Substitutions in a minibinder against a STAS domain protein

The target was the putative NTP binding protein (contains STAS domain) from Chromatiaceae.

Target sequence: MNPSPLTPCGPGRWCLSGALDFSTVTGLASEAGTLFRDQAALGLAHMEIDLSDLDASNSAGLALLLEWVEMARERGIRLTYRQLPDSLSRIATFSNLQSILPLEEINRVSNDL

Starting binder sequence: SDEEEREIAQTLPALTLLLGIMLEYGQEFLRRLAERPPSEDPFRIVEESSRAFYRAWEEESRGVPIPERSRRLLREIQEAFVEGFRKAARAAL

Predicted structure:
Amino acid sequence: MNPSPLTPCGPGRWCLSGALDFSTVTGLASEAGTLFRDQAALGLAHMEIDLSDLDASNSAGLALLLEWVEMARERGIRLTYRQLPDSLSRIATFSNLQSILPLEEINRVSNDL
Amino acid sequence: SDEEEREIAQTLPALTLLLGIMLEYGQEFLRRLAERPPSEDPFRIVEESSRAFYRAWEEESRGVPIPERSRRLLREIQEAFVEGFRKAARAAL
Repeated sequence: MNPSPLTPCGPGRWCLSGALDFSTVTGLASEAGTLFRDQAALGLAHMEIDLSDLDASNSAGLALLLEWVEMARERGIRLTYRQLPDSLSRIATFSNLQSILPLEEINRVSNDL
Repeated sequence: SDEEEREIAQTLPALTLLLGIMLEYGQEFLRRLAERPPSEDPFRIVEESSRAFYRAWEEESRGVPIPERSRRLLREIQEAFVEGFRKAARAAL
């Protein structure tokens, strides 16, 4: 059984990888719900999710990201996304959703690989 | 919890449906805006497209389970989308 595609990858940062489609998003939503609950129980107020390894190309992925914002907010967690894939960024821009998604501008490729 | 997981599972299909409708109606809006005759008020196109979008959502979401907790998010998304129509119309002036 593969571990979650949502894994810790730095202080306060989780990395999401793999494909987001209808077959994968429900399980990811449940795993993230558990994660948000656990982090809130530890008193953490901020989480960052890095999307640079995400292979998403459709609205199911965007739907998941929007639902996670709501789930985190319900638990007092400020969620931010890094490196939103261009395919999802175009859909979000087309739909005027930038104000709802807590996006961080694409940072220049850092020297800290 | 099992109940939270069920609500999440119900919300994702509703969100996906909404986003699909938004893409369809957004494409039609932009086409209509770009092809408008010089005499047509772009804000009339906003009004008509917004009404058509909300009607489509109401019709296509009939019978779709939507948890009460998720209704605020869905409304917020719809309102942001329609504001996008207004932004585009302002830019077309």

Nothing was measured in a laboratory; all structures and effects on binding were computed predictions.

Trial 1 changed R to A at position 72, in helix 3 of the binder, and computed binding fell sharply. R72 had formed a salt bridge with target E70, despite the like charge of target R73 nearby. With alanine, the binder could not be placed reliably, which suggested that the bridge helped anchor it. The starting design remained the running best.

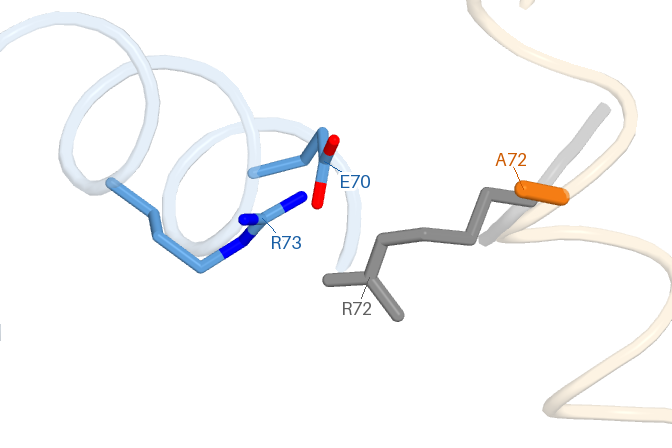
R to A at binder position 72 beside target E70 and R73, with the old side chain gray, the new one orange and target residues blue. In every panel, a dashed line is a polar contact in that particular model; the discussion ignores those that don't recur across predictions.

Trial 2, F to M at position 81 in helix 3, was strongly disfavored by the calculation. F81 had rested against target S95. Methionine kept that contact, reached target F94 and made a backbone hydrogen bond with S95, but among other shifts, binder A80 lost its backbone hydrogen bond to target N96. The rigid ring may have seated the helix better than a flexible chain.

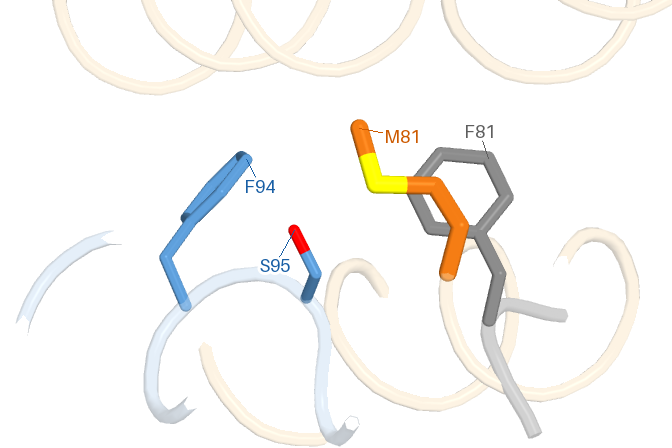
F to M at binder position 81, with target F94 and S95.

Trial 3 combined E to D at position 4, L to P at position 12 and L to V at position 15, all in helix 1. Predicted binding was greatly reduced. Position 4 lost its salt bridges to target R37 and R75, and proline all but abandoned leucine's seat on target V25, A63, L64 and E67, while V15 kept the old contacts. Proline probably distorted the helix too, though its effect was not isolated.

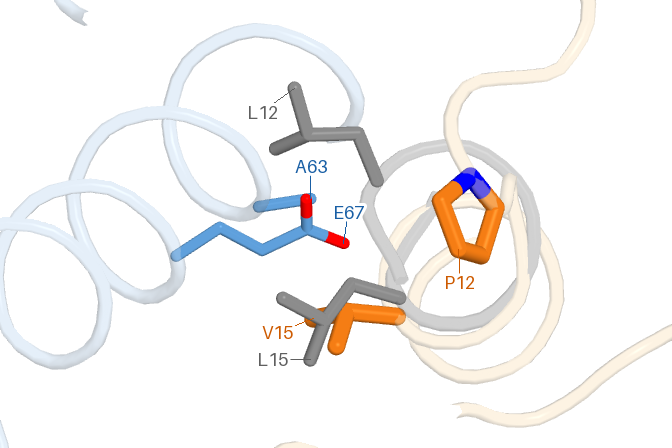
L to P at binder position 12 and L to V at position 15 near target A63 and E67, with the old binder superimposed on the new pose.

Trial 4 made three substitutions: M to N at position 22, I to V at position 77 and E to D at position 83. Together they were predicted to improve binding. In helix 1, position 22 exchanged a hydrophobic contact with target L97 for a hydrogen bond to target S95. In helix 3, the smaller V77 kept target L97 but let go of L66 and I100, and position 83 still only grazed target N96. The hydrogen bond may have outweighed the lost packing, but no substitution could be credited alone. All three were carried forward.

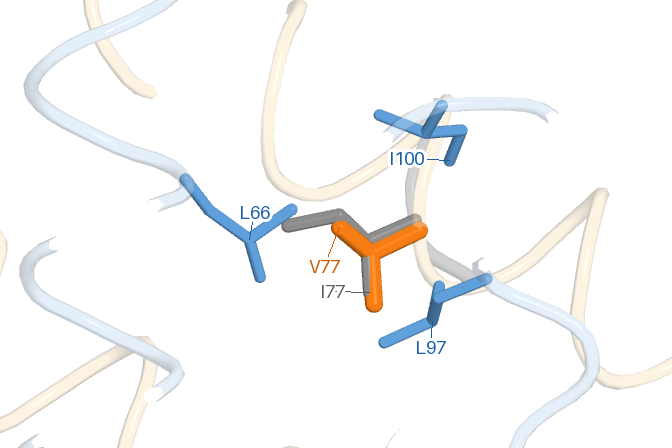
I to V at binder position 77, with target L66, L97 and I100.

In trial 5, E to K at position 5 left predicted binding essentially unchanged. Near the start of helix 1, E5 had touched target S30 and paired with target R37. Lysine kept only the S30 contact, and it was not adopted.

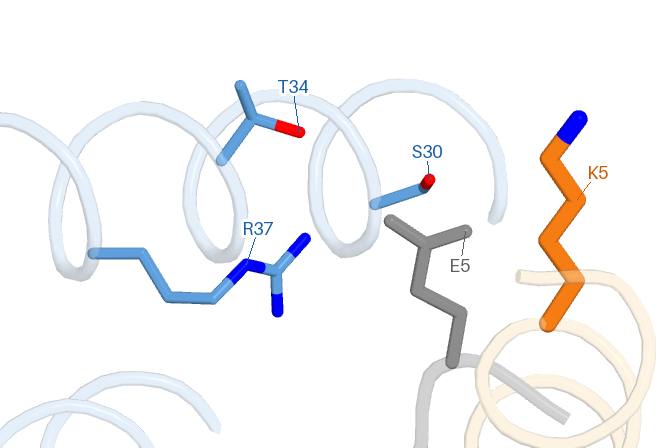
E to K at binder position 5, with target S30, T34 and R37.

Trial 6 tried E to R at position 5, and computed binding again held about level. Arginine likewise lay against target S30 without the bridge to R37, so that charge pair appeared dispensable. The running best kept E5.

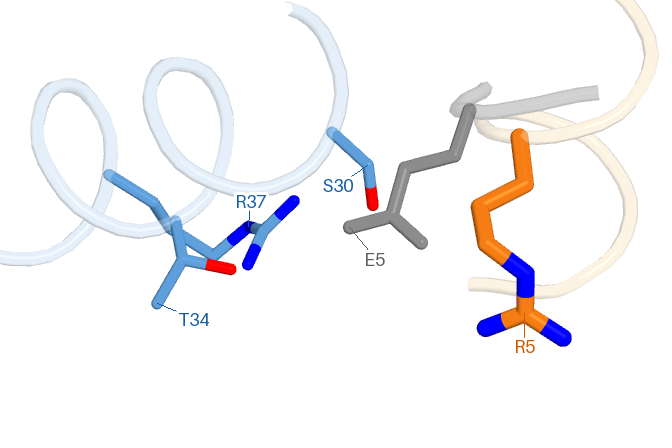
E to R at binder position 5, with target S30, T34 and R37.

Trial 7 joined L to I at position 23, R to A at position 69 and G to R at position 84, and it underperformed badly in silico. Position 23 shifted from target F94 to I91, while alanine erased helix 3's salt bridges to target E67 and E74. R84 gained a hydrogen bond to the target F94 backbone, but binder K87 lost its own to target N96. The missing bridges were one plausible cause.

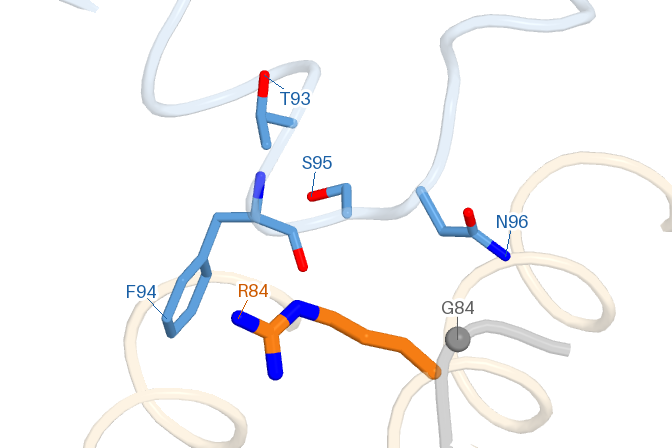
G to R at binder position 84, with target T93, F94, S95 and N96.

With trial 8, T to I at position 16, computed binding went up. In the running best, this helix 1 threonine had only brushed target S59, A60 and A63. Isoleucine settled against target F22 and A60, so a larger side chain without a hydroxyl seemed to suit that nonpolar patch. I16 was carried forward.

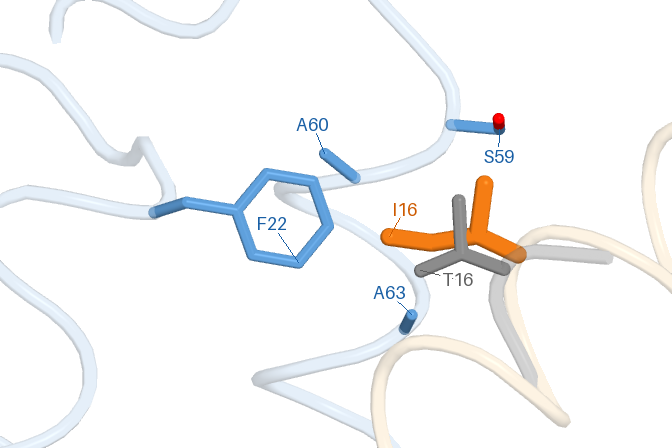
T to I at binder position 16, with target F22, S59, A60 and A63.

Trial 9, E to Y at position 4, was favored by the calculation. Glutamate's salt bridges to target R37 and R75 gave way to a hydrogen bond from tyrosine to target E74. Exposed salt bridges often contribute little because water competes for the charges, which may have made the exchange worthwhile. Y4 joined the running best.

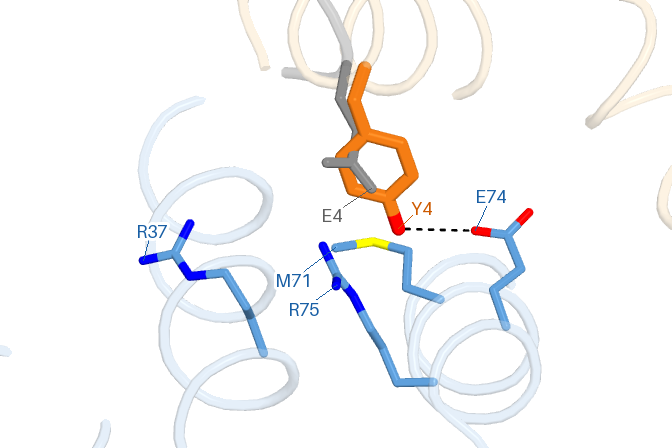
E to Y at binder position 4, with target R37, M71, E74 and R75.

Trial 10 changed I to Q at position 16, N to E at position 22 and Q to K at position 27. Predicted binding was reduced. Q16 held target F22 but lost A60, binder E22 preserved the hydrogen bond to target S95, and position 27 stayed at the fringe of target F94. Binder L30 also slipped off F94. Thinner hydrophobic packing along helix 1 could have explained the decline.

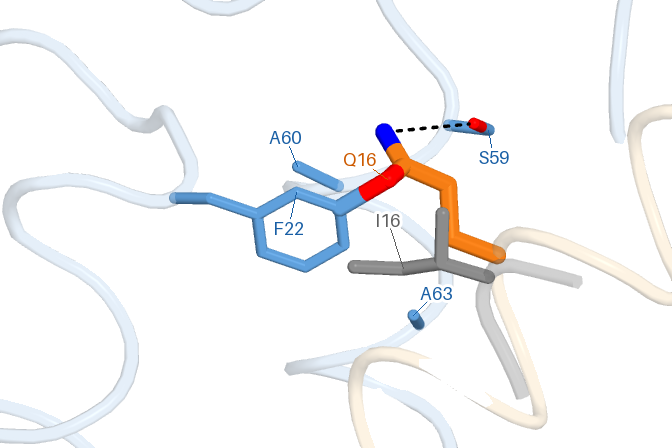
I to Q at binder position 16, with target F22, S59, A60 and A63.

Trial 11, A to K at position 80 in helix 3, made little difference to computed binding. Lysine retained the hydrogen bond to target N96 and the contact with I100, and also reached target L97. That bond came from the backbone, which may explain the tolerance for a longer side chain. A80 stayed in the running best.

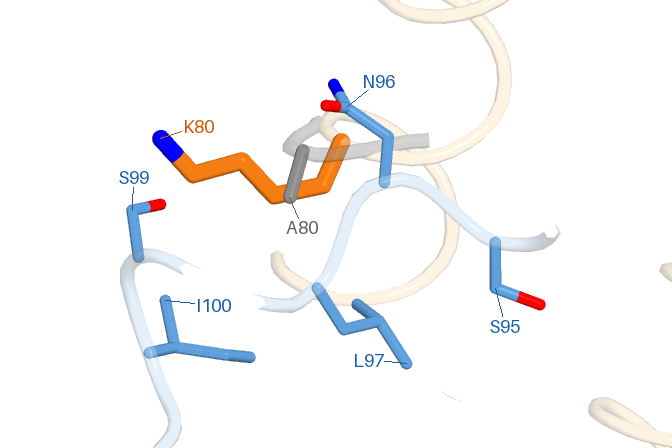
A to K at binder position 80, with target S95, N96, L97, S99 and I100.

In trial 12, G to P at position 26 was predicted to impair binding severely. Glycine had made only glancing contact with target F94, and the proline variant yielded no dependable model of the complex. Proline lacks the amide hydrogen that helical bonding needs, so it probably disrupted helix 1.

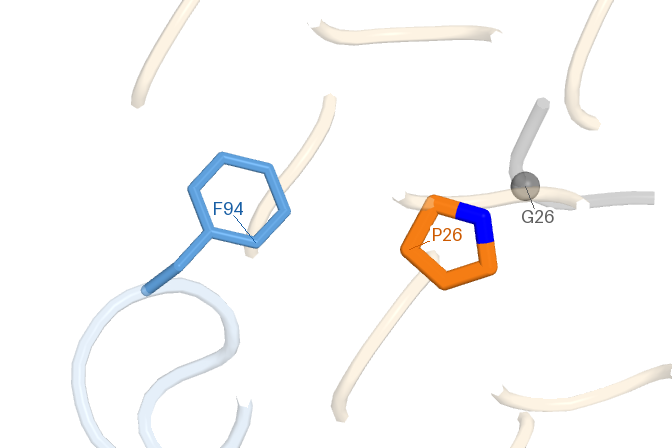
G to P at binder position 26, with target F94.

Trial 13 brought together I to R at position 16, Q to L at position 27 and D to E at position 83. Computed binding dropped steeply. R16 stayed against target F22 but left A60, L27 came to rest on target F94, and position 83 still hardly reached target N96. A charge on the nonpolar patch was the likeliest cost, though it was not tested alone.

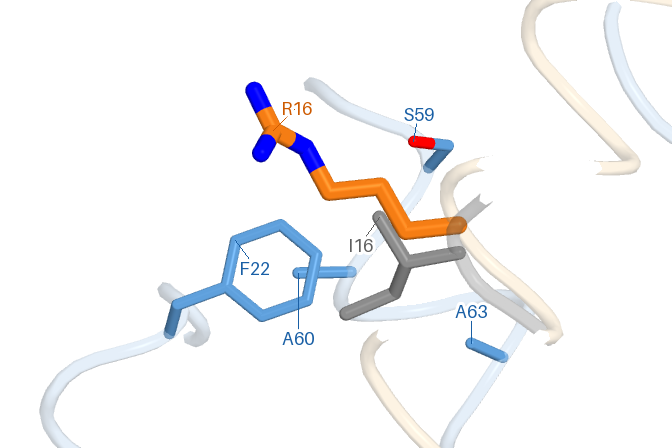
I to R at binder position 16, with target F22, S59, A60 and A63.

Trial 14, F to Y at position 81, underperformed by a wide margin in silico. The ring still lay against target S95, but binder N22 lost its hydrogen bond to that serine. The added hydroxyl apparently disturbed a spot where helices 1 and 3 met the same target residue.

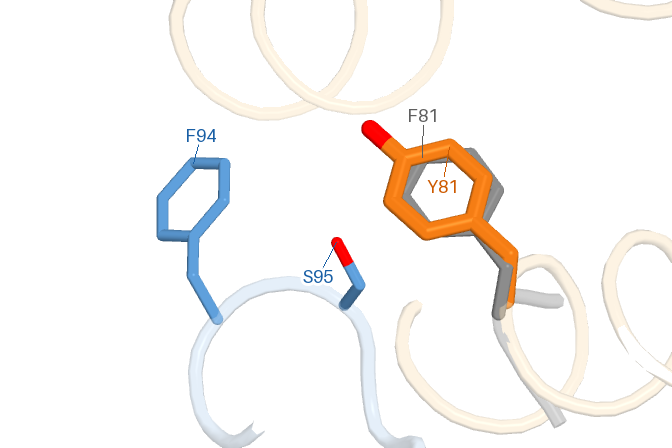
F to Y at binder position 81, with target F94 and S95.

Trial 15 altered helix 1 with E to R at position 7, L to V at position 12 and I to L at position 16. The calculation strongly disfavored it. R7 gained salt bridges to target E67 and E74, and L16 added target S59 to isoleucine's contacts. However, V12 touched only target A60 and A63, giving up V25, L64 and E67, while binder Y4 switched its hydrogen bond from target E74 to R75. The new bridges may not have repaid the loss of leucine's reach.

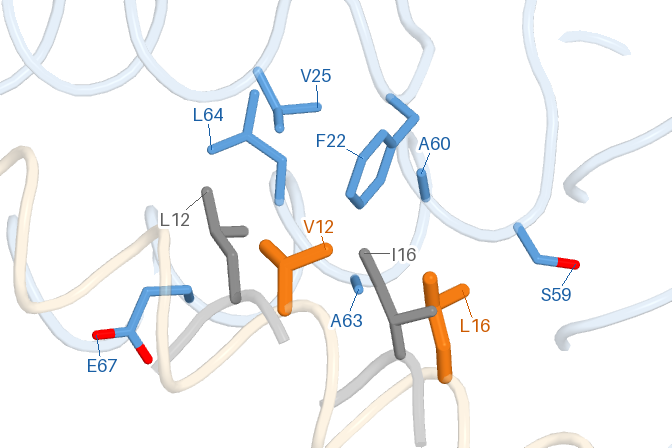
L to V at binder position 12 and I to L at position 16, with target F22, V25, S59, A60, A63, L64 and E67.

After trial 16, K to A at position 87, predicted binding was about the same. This helix 3 lysine had donated a hydrogen bond to target N96, whereas alanine made no lasting contact. The bond seemed to contribute little, and the running best was left as it was.

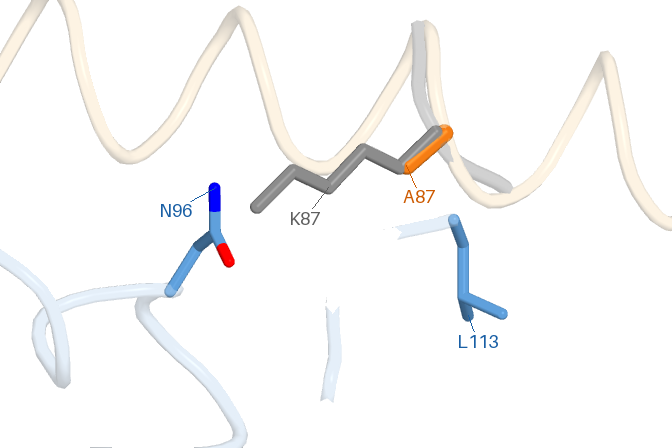
K to A at binder position 87, with target N96 and L113.

Trial 17 combined L to I at position 23, E to F at position 76 and F to Y at position 81, and computed binding went far down. Position 23 still met target F94, and position 76 still only skimmed target I100. As in trial 14, binder N22 lost its hydrogen bond to target S95, so tyrosine alone could have accounted for the result.

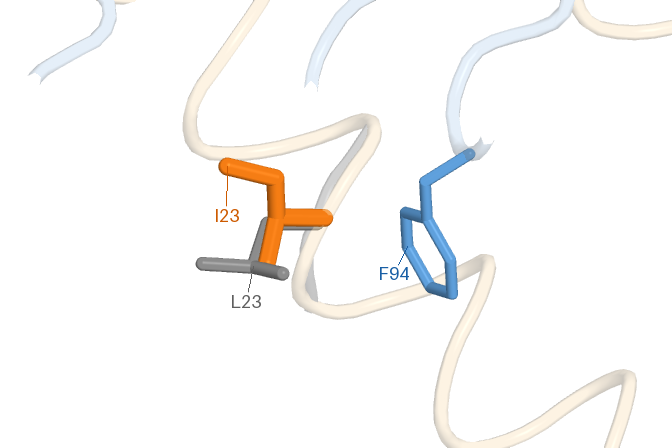
L to I at binder position 23, with target F94.

Trial 18 changed I to K at position 8, L to F at position 12 and L to R at position 23. The set was predicted to impair binding greatly. K8 largely withdrew from target E67 and M71, as did R23 from target F94. F12 kept target L64 and E67 but traded V25 and A63 for A29. The charged side chains probably replaced hydrophobic packing poorly, and the ring may have misfitted leucine's site.

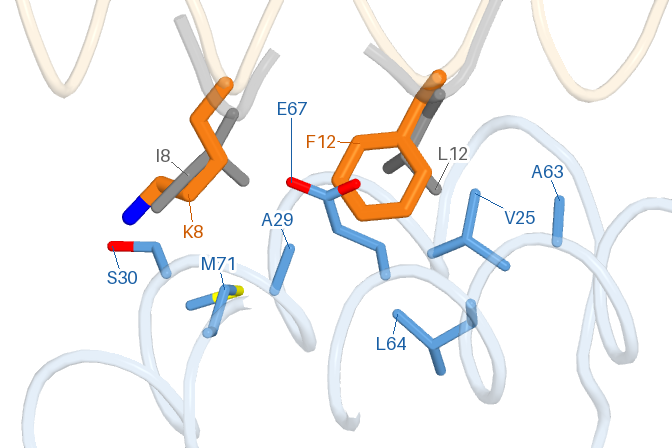
L to F at binder position 12 and I to K at position 8, with target V25, A29, S30, A63, L64, E67 and M71.

Trial 19, N to Y at position 22, was heavily disfavored by the calculation. Tyrosine leaned on target F94 and S95 and hydrogen bonded to the F94 backbone, replacing asparagine's bond to S95. Farther along helix 1, binder L12 lost target L64, hinting that the bulky ring had shifted the helix.

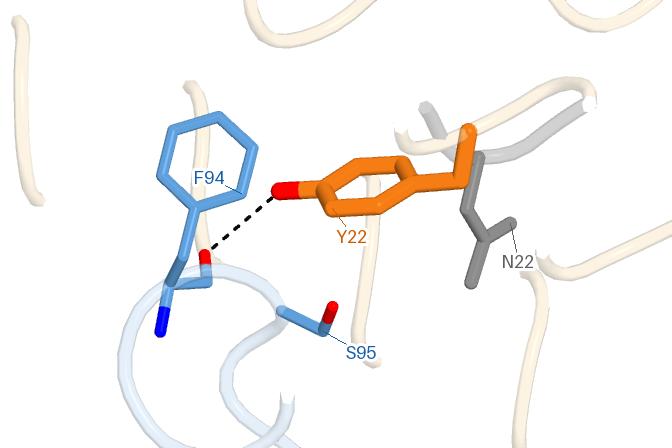
N to Y at binder position 22, with target F94 and S95.

The best design overall came from trial 9 and carried Y4, I16, N22, V77 and D83. It far outperformed the starting design in silico, and its interface was predicted with confidence.

Final binder sequence: SDEYEREIAQTLPALILLLGINLEYGQEFLRRLAERPPSEDPFRIVEESSRAFYRAWEEESRGVPIPERSRRLLREVQEAFVDGFRKAARAAL

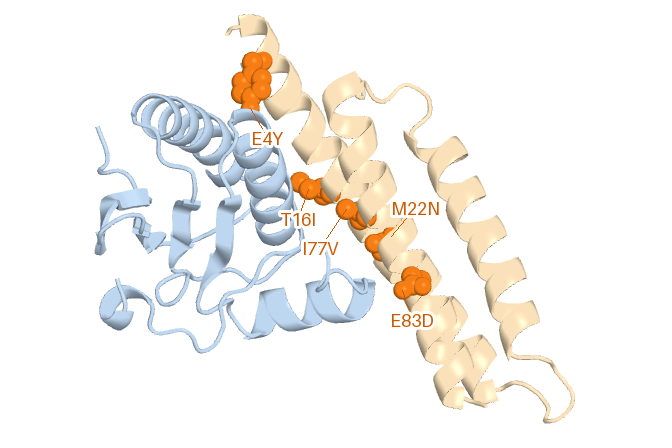
The whole final complex, with the target pale blue, the binder pale orange and side chains that differ from the start as orange spheres.

Against this target, the predictions favored a hydrophobic face on binder helix 1: I8 against target E67 and M71, L12, L15 and L19 around target A63, and L23 and L30 against target F94. Isoleucine at position 16, covering target F22 and A60, and tyrosine at position 4, bonding to target E74, each improved predicted binding alone.

At target residues 94 to 100, they favored a close fit, with compact, polar N22 bonding to target S95, phenylalanine at binder position 81, V77 against target L97, and the backbone of A80 bonding to target N96. N22 and V77 were supported only as part of a group. Opposite the acidic target residues E67, E70 and E74, they favored arginines at binder positions 69 and 72, with the more direct evidence for R72. Binder positions 5, 80 and 87 tolerated the substitutions tried.

The predictions argued against proline within helix 1, removal of those arginines, methionine or tyrosine at position 81, and tyrosine at position 22. Less directly, through combined substitutions, they also argued against resizing L12 or placing polar or charged side chains at binder positions 8, 16 and 23.